Mutating a minibinder against a rubrerythrin domain

The site on this target, a rubrerythrin diiron-binding domain-containing protein from Desulfurococcaceae, posed a problem of mixed chemistry. Its helices displayed leucine, isoleucine and phenylalanine among histidines and charged side chains, so a binder had to cover a long greasy surface while accommodating the polar groups around it.

Target sequence: MGQELVTRLLAYSKIEEEHARKLVELGESLNHPVLRTIFLSIARDSEKHGMIYKALSELVSNPQPFITEKEFENIRKVISNHIETEAKMLKVVDELLNEAEDSRVKLLLAAIRDDEVKHHALLASIRDKLASLETLTEQKLWDMVWKESVCP

Starting minibinder, 73 residues: SSSGGFGEEDEEEAEHEMNRPLIFLVLAITAAFISKGLPEVVEKVAAFALDMASDEDRPEVEAEIDALREMAR

In silico complex, binder last:
């Protein structure tokens, strides 16, 4: 199961990377600004999917990756700052959507809004899980301290 | 033997199956935004779509491309 699944996930990753390359080539060949932007945006989604398939293959290969305490703190700080920025950006996008009359402009703004909402939900979930892990680690430390105090 | 393995034939099949939804998404997006006077856009989208289409999908893809050409005329 492990190596067969790894090979499959890597193949999916390569397919998504090829989709991204072809979409960039198409988008960059177009003078139509809306179509160019839409195809380049889908290309970025394909790049994201490729990275996800590769990360999944790495998890199958090494199911217990570790995170260092320094990495943990850096991630928490970066996520907290980004969540604040996204909240401000969402308000700007909502204001622009309320003012927009051209359906093509609304489509592009909605795409930005949808991505920001998804990113916010994901980052908030990661932040909450990292806080929970930190709490569990602290409890484990205190349990070890008590165990050593009771046992000679 | 191909027992339980993911080989080159399986990769080609996966590529074709994953290409189909992308091809028709691109064609549908183009149709939604295209207007008369944009034949260059249609031909570039057509080249993209035909390059990725399987032999099985080609007639359907060509029919959609013809529809785009009519919209761009």
């Amino acid at each position: 199961m492990g190596q067969e699944l790894v090979t499959r996930l890597l193949a999916y990753s390569k397919i998504e990377e090829e989709h991204a390359r072809k979409l960039v080539e198409l988008g960059e060949s177009l003078n139509h600004p809306v179509l160019r932007t839409i195809f380049l945006s889908i290309a970025r989604d394909s790049e994201k999917h490729g990275m996800i398939y590769k990360a999944l293959s790495e998890l199958v290969s090494n199911p217990q990756p570790f995170i260092t305490e320094k990495e943990f703190e850096n991630i928490r700080k970066v996520i907290s700052n980004h969540i604040e920025t996204e909240a401000k950006m969402l308000k700007v996008v909502d204001e622009l959507l309320n003012e927009a009359e051209d359906s093509r402009v609304k489509l592009l703004l909605a795409a930005i809004r949808d991505d920001e909402v998804k990113h916010h939900a994901l980052l908030a979930s990661i932040r909450d899980k990292l806080a929970s892990l930190e709490t569990l680690t602290e409890q484990k430390l205190w349990d070890m301290v008590w165990k050593e105090s009771v046992c000679p | 033997s191909s027992s339980g393995g993911f080989g080159e034939e399986d990769e080609e099949e996966a590529e074709h199956e994953m290409n189909r939804p992308l091809i028709f998404l691109v064609l549908a997006i183009t149709a939604a935004f295209i207007s008369k006077g944009l034949p260059e856009v249609v031909e570039k989208v057509a080249a993209f779509a035909l390059d990725m289409a399987s032999d099985e999908d080609r007639p359907e893809v060509e029919a959609e491309i013809d529809a785009l050409r009519e919209m761009a005329r």

All structures and binding effects described here were computed, and none was measured in a laboratory. The starting binder met the target mainly through two helices, with further contacts from loops. A script chose the mutations, making each variant from the running best, which at first was the starting design.

The first variant changed binder glutamate 11 to leucine and isoleucine 34 to valine, both in the first helix. Glu11 had grazed target Ala11, and Ile34 had no lasting contact. The pair appeared neutral for predicted binding and was not kept. Leu11 only brushed target Ala11 and Ile15, and Val34 stayed clear, so probably little new surface was buried.

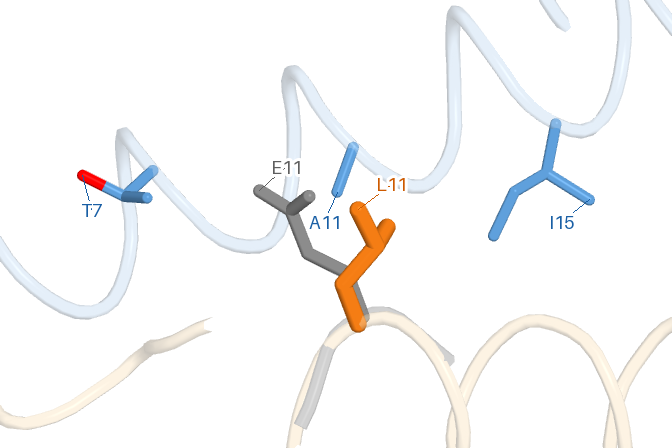
Glutamate 11 to leucine near target Thr7, Ala11 and Ile15, with the old side chain gray, the new one orange and target residues blue. Each close-up shows one of several predicted models, with close polar atoms joined by dashes; some don't hold up in repeat predictions, and the text doesn't count them.

Next came leucine 25 to arginine and alanine 32 to valine, also in the first helix. Leu25 had just reached target Ile42, while Ala32 had no steady partner. This variant was predicted to associate far more readily and became the running best. Arg25 lay against target Ile42, and Val32 against target Arg104 and Leu107. Binder Phe33 gained a backbone hydrogen bond to target His32 and contact with target Leu108, while binder Val41 eased off target Leu30. Fuller packing along this helix may explain the gain, though neither mutation could be credited alone.

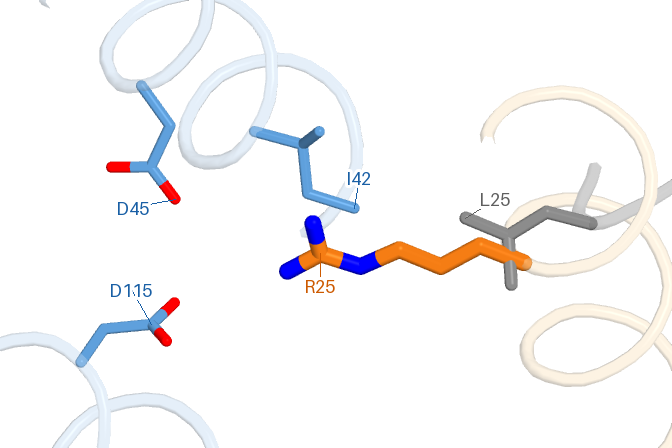
Leucine 25 to arginine, with target Ile42, Asp45 and Asp115.

In the second helix, valine 41 to threonine was paired with methionine 52 to serine. Val41 had lightly touched target Leu30, His32 and Leu35, and Met52 had rested on target His19 and Lys22. The computed call was that binding went down. Thr41 still skimmed the leucines, Ser52 scarcely reached target Lys22, and binder Phe33 lost its backbone hydrogen bond. Both mutations traded nonpolar surface for a hydroxyl, which probably suited these patches poorly.

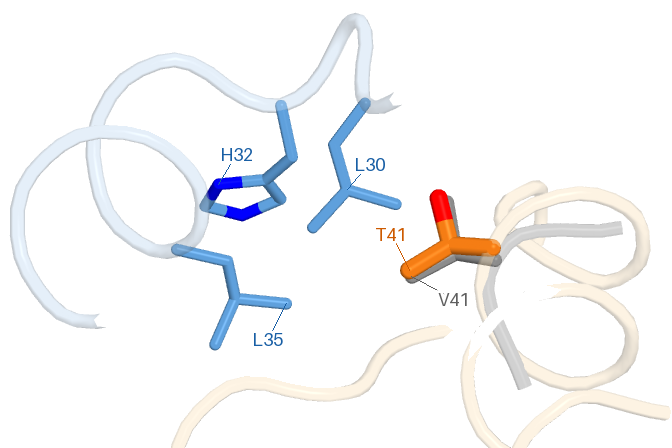
Valine 41 to threonine, with target Leu30, His32 and Leu35.

Leucine 38 to glutamine altered the loop between the helices, where Leu38 had grazed target His32. Checked in silico, it looked like a wash and was not kept. Gln38 made the same glancing contact, suggesting that the leucine's hydrophobicity had contributed little.

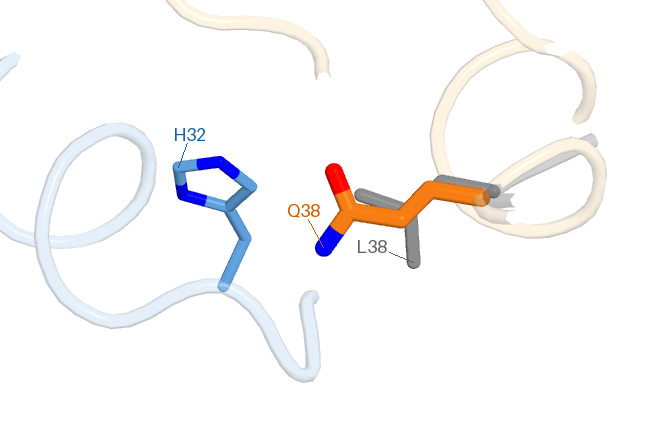
Leucine 38 to glutamine beside target His32.

Phenylalanine 6 to tryptophan was tried with methionine 52 to histidine. Phe6, in the binder's opening loop, had covered target Thr7, Arg8 and Ala11, and Met52 had leaned on target His19 and Lys22. Binding dropped sharply, per the model. Trp6 found no steady contact, and His52 retained only target Lys22. Binder Glu11 came away from target Ala11, and binder Met18 from target Tyr12 and Glu16. Target Lys22 gained a salt bridge to binder Glu15 and a hydrogen bond to binder Asn19, but Glu15 also approached the like charge of target Glu18. The new polar contacts apparently could not make up for the lost packing.

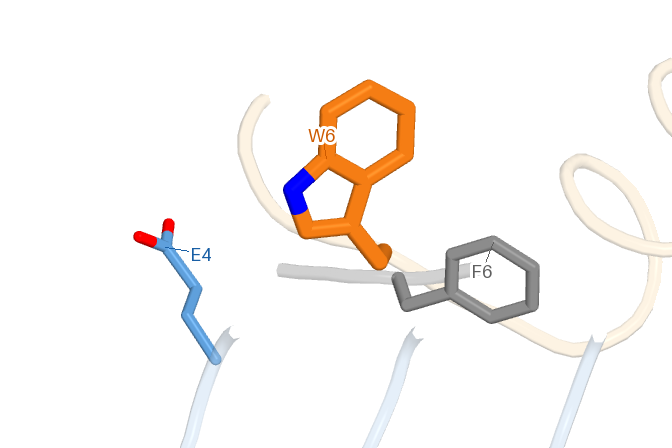
Phenylalanine 6 to tryptophan, with target Glu4 and the old binder laid onto the new pose.

Arginine 25 to glutamine replaced the side chain lying against target Ile42. It yielded a binder predicted to be equivalent to the running best, so Arg25 stayed. Gln25 touched Ile42 only faintly. The positive charge therefore seemed dispensable, hinting that Val32 mattered in the earlier gain, although that mutation had not been tested alone.

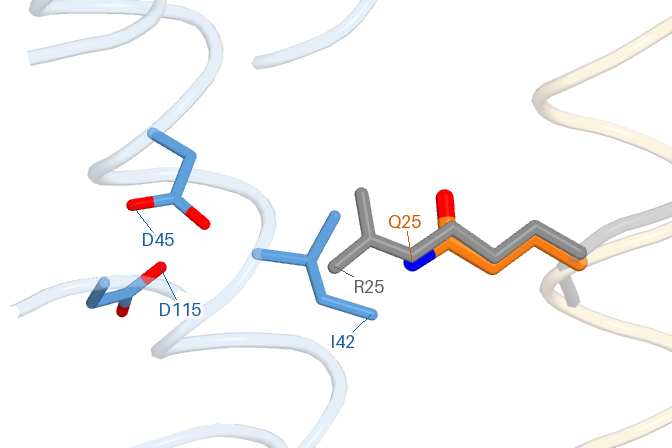
Arginine 25 to glutamine, with target Ile42, Asp45 and Asp115.

Phenylalanine 6 to tyrosine came with methionine 18 to threonine. Phe6 had sat on target Thr7, Arg8 and Ala11, while Met18, in the first helix, had spanned target Tyr12, Ile15 and Glu16. The pair appeared to compromise predicted binding. Tyr6 had no stable partner, and Thr18 merely brushed target Ile15 and His19. Binder Glu11 and Glu15 also lost their packing against target Ala11 and Ile15, respectively. Threonine probably lacked methionine's reach, and tyrosine's hydroxyl may have been hard to accommodate, but their effects were not separated.

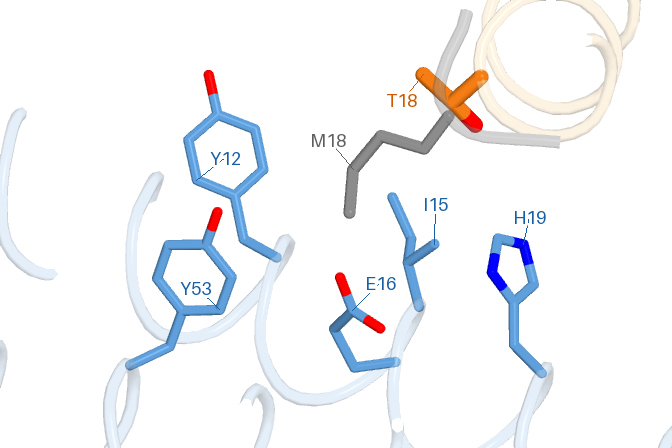
Methionine 18 to threonine, with target Tyr12, Ile15, Glu16 and His19.

Valine 45 to tyrosine changed a second-helix residue in light contact with target Leu26 and Phe39. The variant was predicted to associate far less readily than the running best. It could not be placed reliably on the target, so its contacts were unknown. A plausible inference was that the space around valine could not hold a large ring.

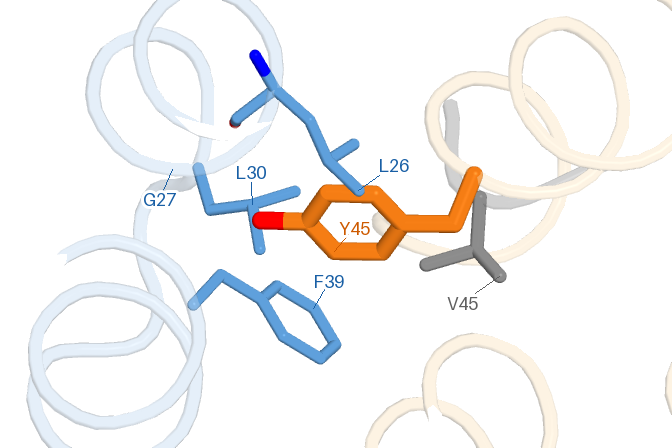
Valine 45 to tyrosine, laid onto the earlier design's pose, with target Leu26, Gly27, Leu30 and Phe39.

Glutamate 15 to aspartate was combined with phenylalanine 48 to isoleucine. Glu15, in the first helix, had rested on target Ile15, and Phe48, in the second, on target Lys22, Leu23 and Leu26. The computed call was that binding went far down. No trustworthy bound arrangement emerged. Isoleucine may have failed to replace the broad ring across the leucines and the lysine's carbon chain, but aspartate, shorter and less suited to helices than glutamate, could also have contributed.

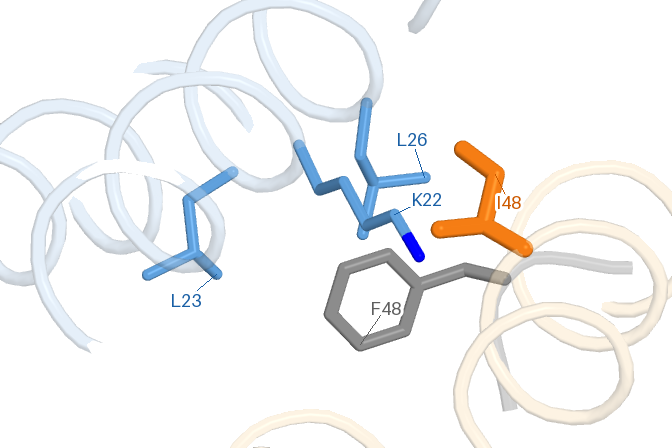
Phenylalanine 48 to isoleucine, laid onto the earlier design's pose, with target Lys22, Leu23 and Leu26.

Another variant carried glutamate 11 to alanine and lysine 44 to glutamate. In the running best, Glu11 lay against target Ala11, while second-helix Lys44 lay along target Ser29 and Leu30 and hydrogen-bonded to the Ser29 backbone. In silico, this looked like a downgrade. Binder Ala11 grazed target Ile15, and Glu44 only skimmed target Leu26, Ser29 and Leu30. Binder Phe33 traded its hydrogen bond to target His32 for packing and left target Arg104 and Leu108, while binder Leu38 and Val41 settled onto target His32 and Leu30, respectively. Glutamate cannot donate lysine's hydrogen bond, a possible cause that was not isolated.

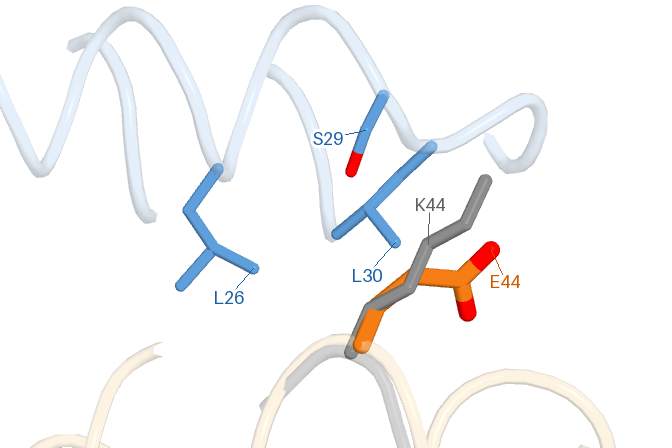
Lysine 44 to glutamate, with target Leu26, Ser29 and Leu30.

Methionine 18 to histidine was tried alone, at the position spanning target Tyr12, Ile15 and Glu16. Modelled binding dropped. His18 kept the tyrosine and isoleucine but lost the glutamate. A rigid, polar ring probably followed this surface less well than a flexible, nonpolar chain.

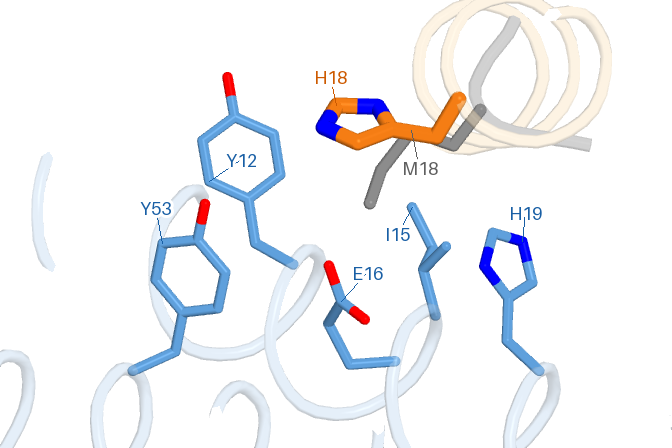
Methionine 18 to histidine, with target Tyr12, Ile15, Glu16 and His19.

Glutamate 11 to leucine returned by itself, replacing a side chain that rested on target Ala11. It yielded a binder predicted to match the running best and was not kept. Leu11 brushed target Ala11 and Ile15, and binder Arg25 lost its packing against target Ile42. Position 11 again seemed too peripheral to reward hydrophobicity.

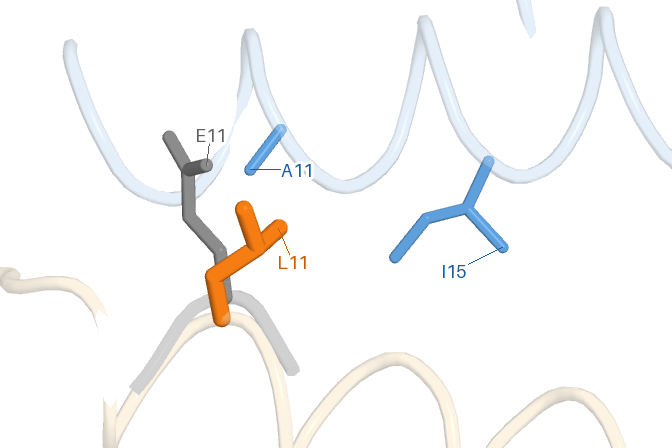
Glutamate 11 to leucine, with target Ala11 and Ile15.

Glutamate 13 to arginine and glutamate 15 to alanine followed in the first helix. Glu13 had no regular target partner, and Glu15 had leaned on target Ile15. The pair appeared neutral in the prediction and was set aside. Arg13 stayed clear of the target, while Ala15 still met Ile15, suggesting that this contact needed only the carbon nearest the backbone.

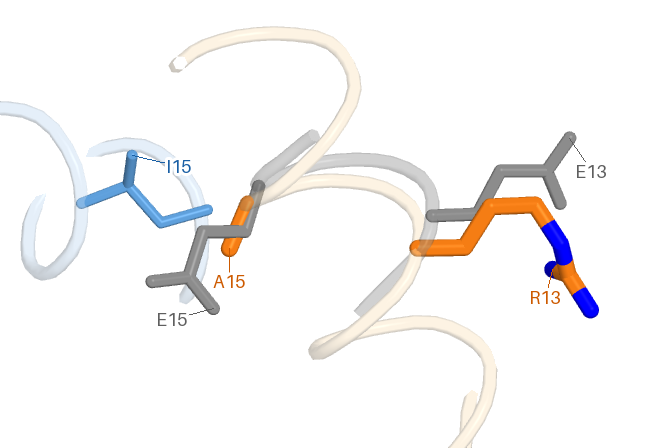
Glutamate 15 to alanine and glutamate 13 to arginine, with target Ile15.

Proline 39 to threonine changed the start of the second helix, where Pro39 had made no steady target contact. The variant was predicted to associate more readily and became the running best, carrying Arg25 and Val32 with it. Thr39 did not engage the target either. Binder Phe33 and Leu38 now packed against target His32, and binder Val41 against target Leu30, while Phe33 gave up its backbone hydrogen bond and its contacts with target Arg104 and Leu108. Removing proline may have let the adjoining loop settle. However, the same shifts had accompanied the unfavorable mutations at positions 11 and 44, so the contacts alone did not explain the gain.

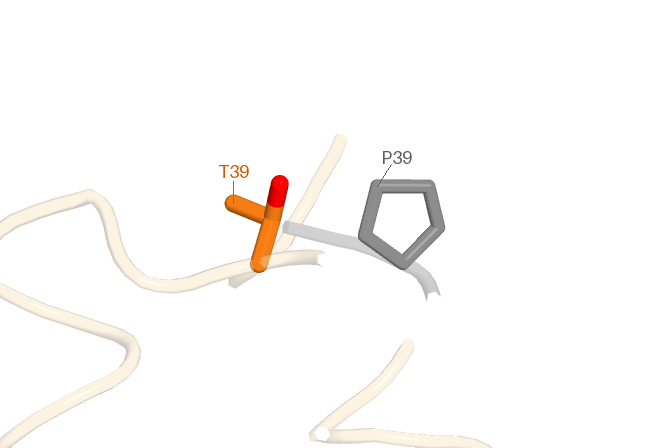
Proline 39 to threonine, with the old binder laid onto the new pose and no target residue near enough to draw.

Alanine 14 to phenylalanine enlarged a first-helix residue that sat against target Tyr12. The computed call was that binding went down. Phe14 kept Tyr12 and reached target Arg8, and binder Leu38 gained target Leu35, but binder Phe6 lost target Ala11. The new ring may have crowded Phe6 on the patch they shared.

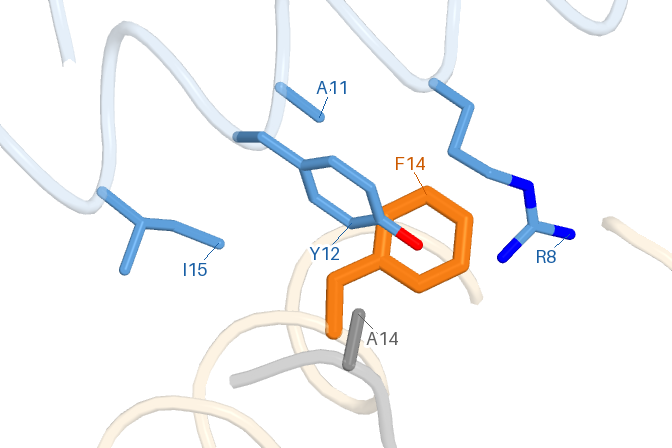
Alanine 14 to phenylalanine, with target Arg8, Ala11, Tyr12 and Ile15.

Arginine 25 to glutamine was then paired with lysine 36 to proline. Arg25 had rested on target Ile42, and Lys36, late in the first helix, had no lasting contact. Checked in silico, the variant looked like a downgrade. Gln25 grazed Ile42, and Pro36 stayed off the target. Binder Phe33 exchanged target His32 for Arg104, binder Val41 lost target Leu30 and Leu35, and binder Lys44 gained packing against target Ser29. Since Gln25 had been tolerated in the previous running best, the likelier cause was proline distorting the end of the helix.

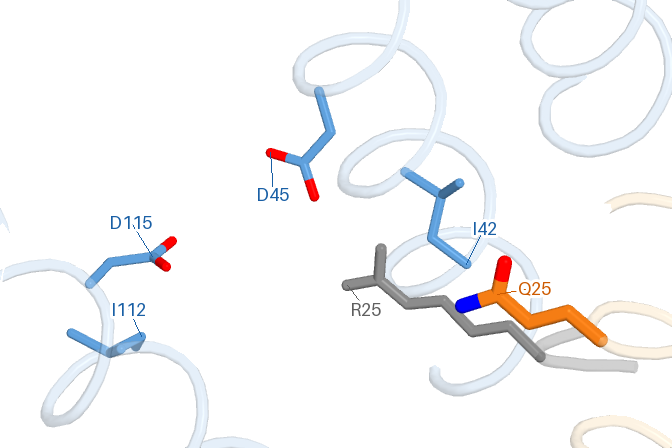
Arginine 25 to glutamine, with target Ile42, Asp45, Ile112 and Asp115.

Glutamate 15 to tryptophan was tried with leucine 38 to lysine. Glu15 had lain against target Ile15, and Leu38 against target His32. Binding fell, per the model. Trp15 spread over target Ile15, Glu18, His19 and Lys22, whereas Lys38 only brushed target Asn31. Binder Phe33, Val41 and Lys44 shifted as in the preceding variant, and Phe33 regained its backbone hydrogen bond. Lost packing around the loop may have outweighed the tryptophan's wider reach, though either mutation could have been responsible.

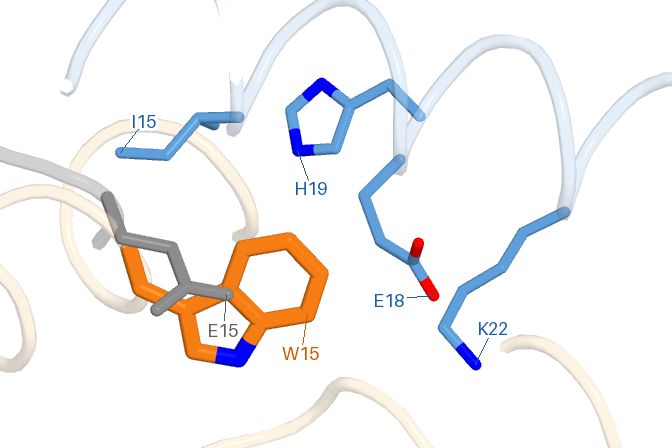
Glutamate 15 to tryptophan, with target Ile15, Glu18, His19 and Lys22.

Phenylalanine 6 to threonine replaced the ring covering target Thr7, Arg8 and Ala11. Applied alone, it yielded a binder predicted to be looser. Thr6 made no persistent contact, which suggested that the phenyl ring had helped tether the opening loop to the target.

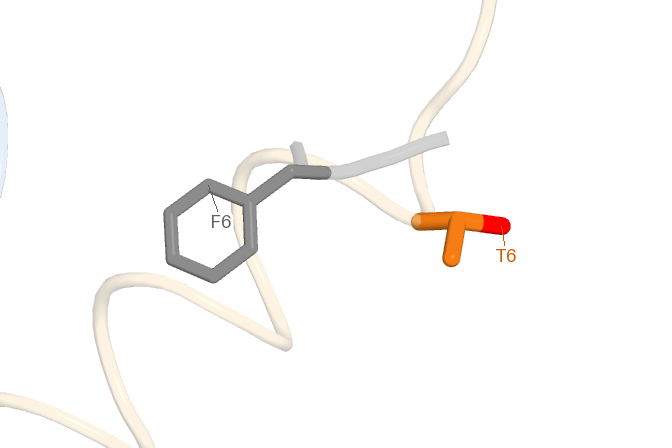
Phenylalanine 6 to threonine, with the old binder laid onto the new pose and no target residue near enough to draw.

Leucine 38 to phenylalanine changed the loop residue resting on target His32. It appeared neutral for predicted binding and was not kept. Phe38 lay against the same histidine, so the ring apparently offered nothing beyond what leucine supplied.

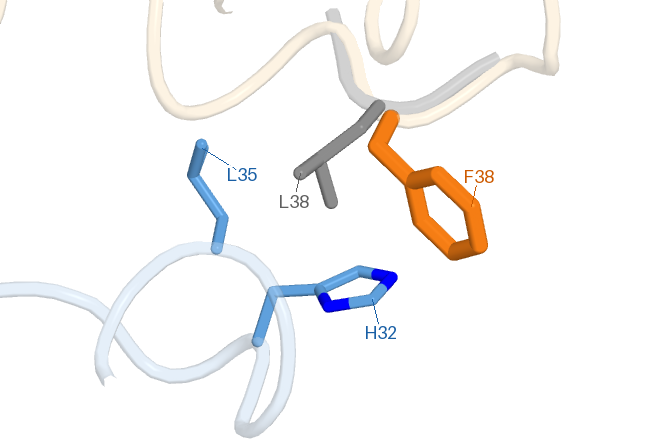
Leucine 38 to phenylalanine, with target His32 and Leu35.

The best design overall carried leucine 25 to arginine, alanine 32 to valine and proline 39 to threonine. It was predicted to bind far better than the starting design, and its interface was modelled with confidence.

Final sequence: SSSGGFGEEDEEEAEHEMNRPLIFRVLAITAVFISKGLTEVVEKVAAFALDMASDEDRPEVEAEIDALREMAR

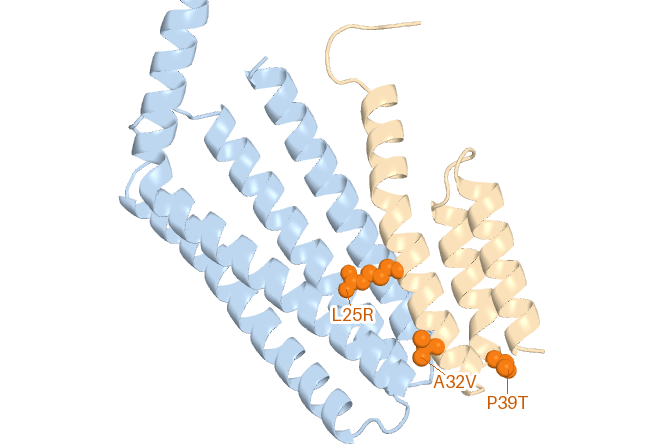
The whole final complex, with the target pale blue, the binder pale orange, and binder Arg25, Val32 and Thr39 as orange spheres.

For this target, the predictions favored a long nonpolar face with side chains of fitting size. Along the first helix, binder Leu22, Val26, Ile29 and Phe33 covered a strip including target Leu23, Phe39, Ile38 and Leu35, although those binder positions were never varied. Single mutations supported phenylalanine at binder position 6, small alanine at 14, flexible methionine at 18, compact valine at 45 and threonine over proline at 39. Paired mutations gave less direct support to valine at 32, which ended against target Val105, nonpolar side chains at 41 and 52, an aromatic ring at 48 and a hydrogen-bond donor at 44. Binder Asn19 and Asp51 supplied untested polar links to target His19 and Lys22, respectively.

The predictions tolerated leucine at binder position 11, arginine at 13 with alanine at 15, glutamine at 25, and glutamine or phenylalanine at 38. They argued against large rings at 14 and 45, against trading the nonpolar side chains at 6 and 18 for polar ones, and probably against proline at 36. Overall, they favored adding modest packing where there was room while preserving the contacts at both ends of the interface.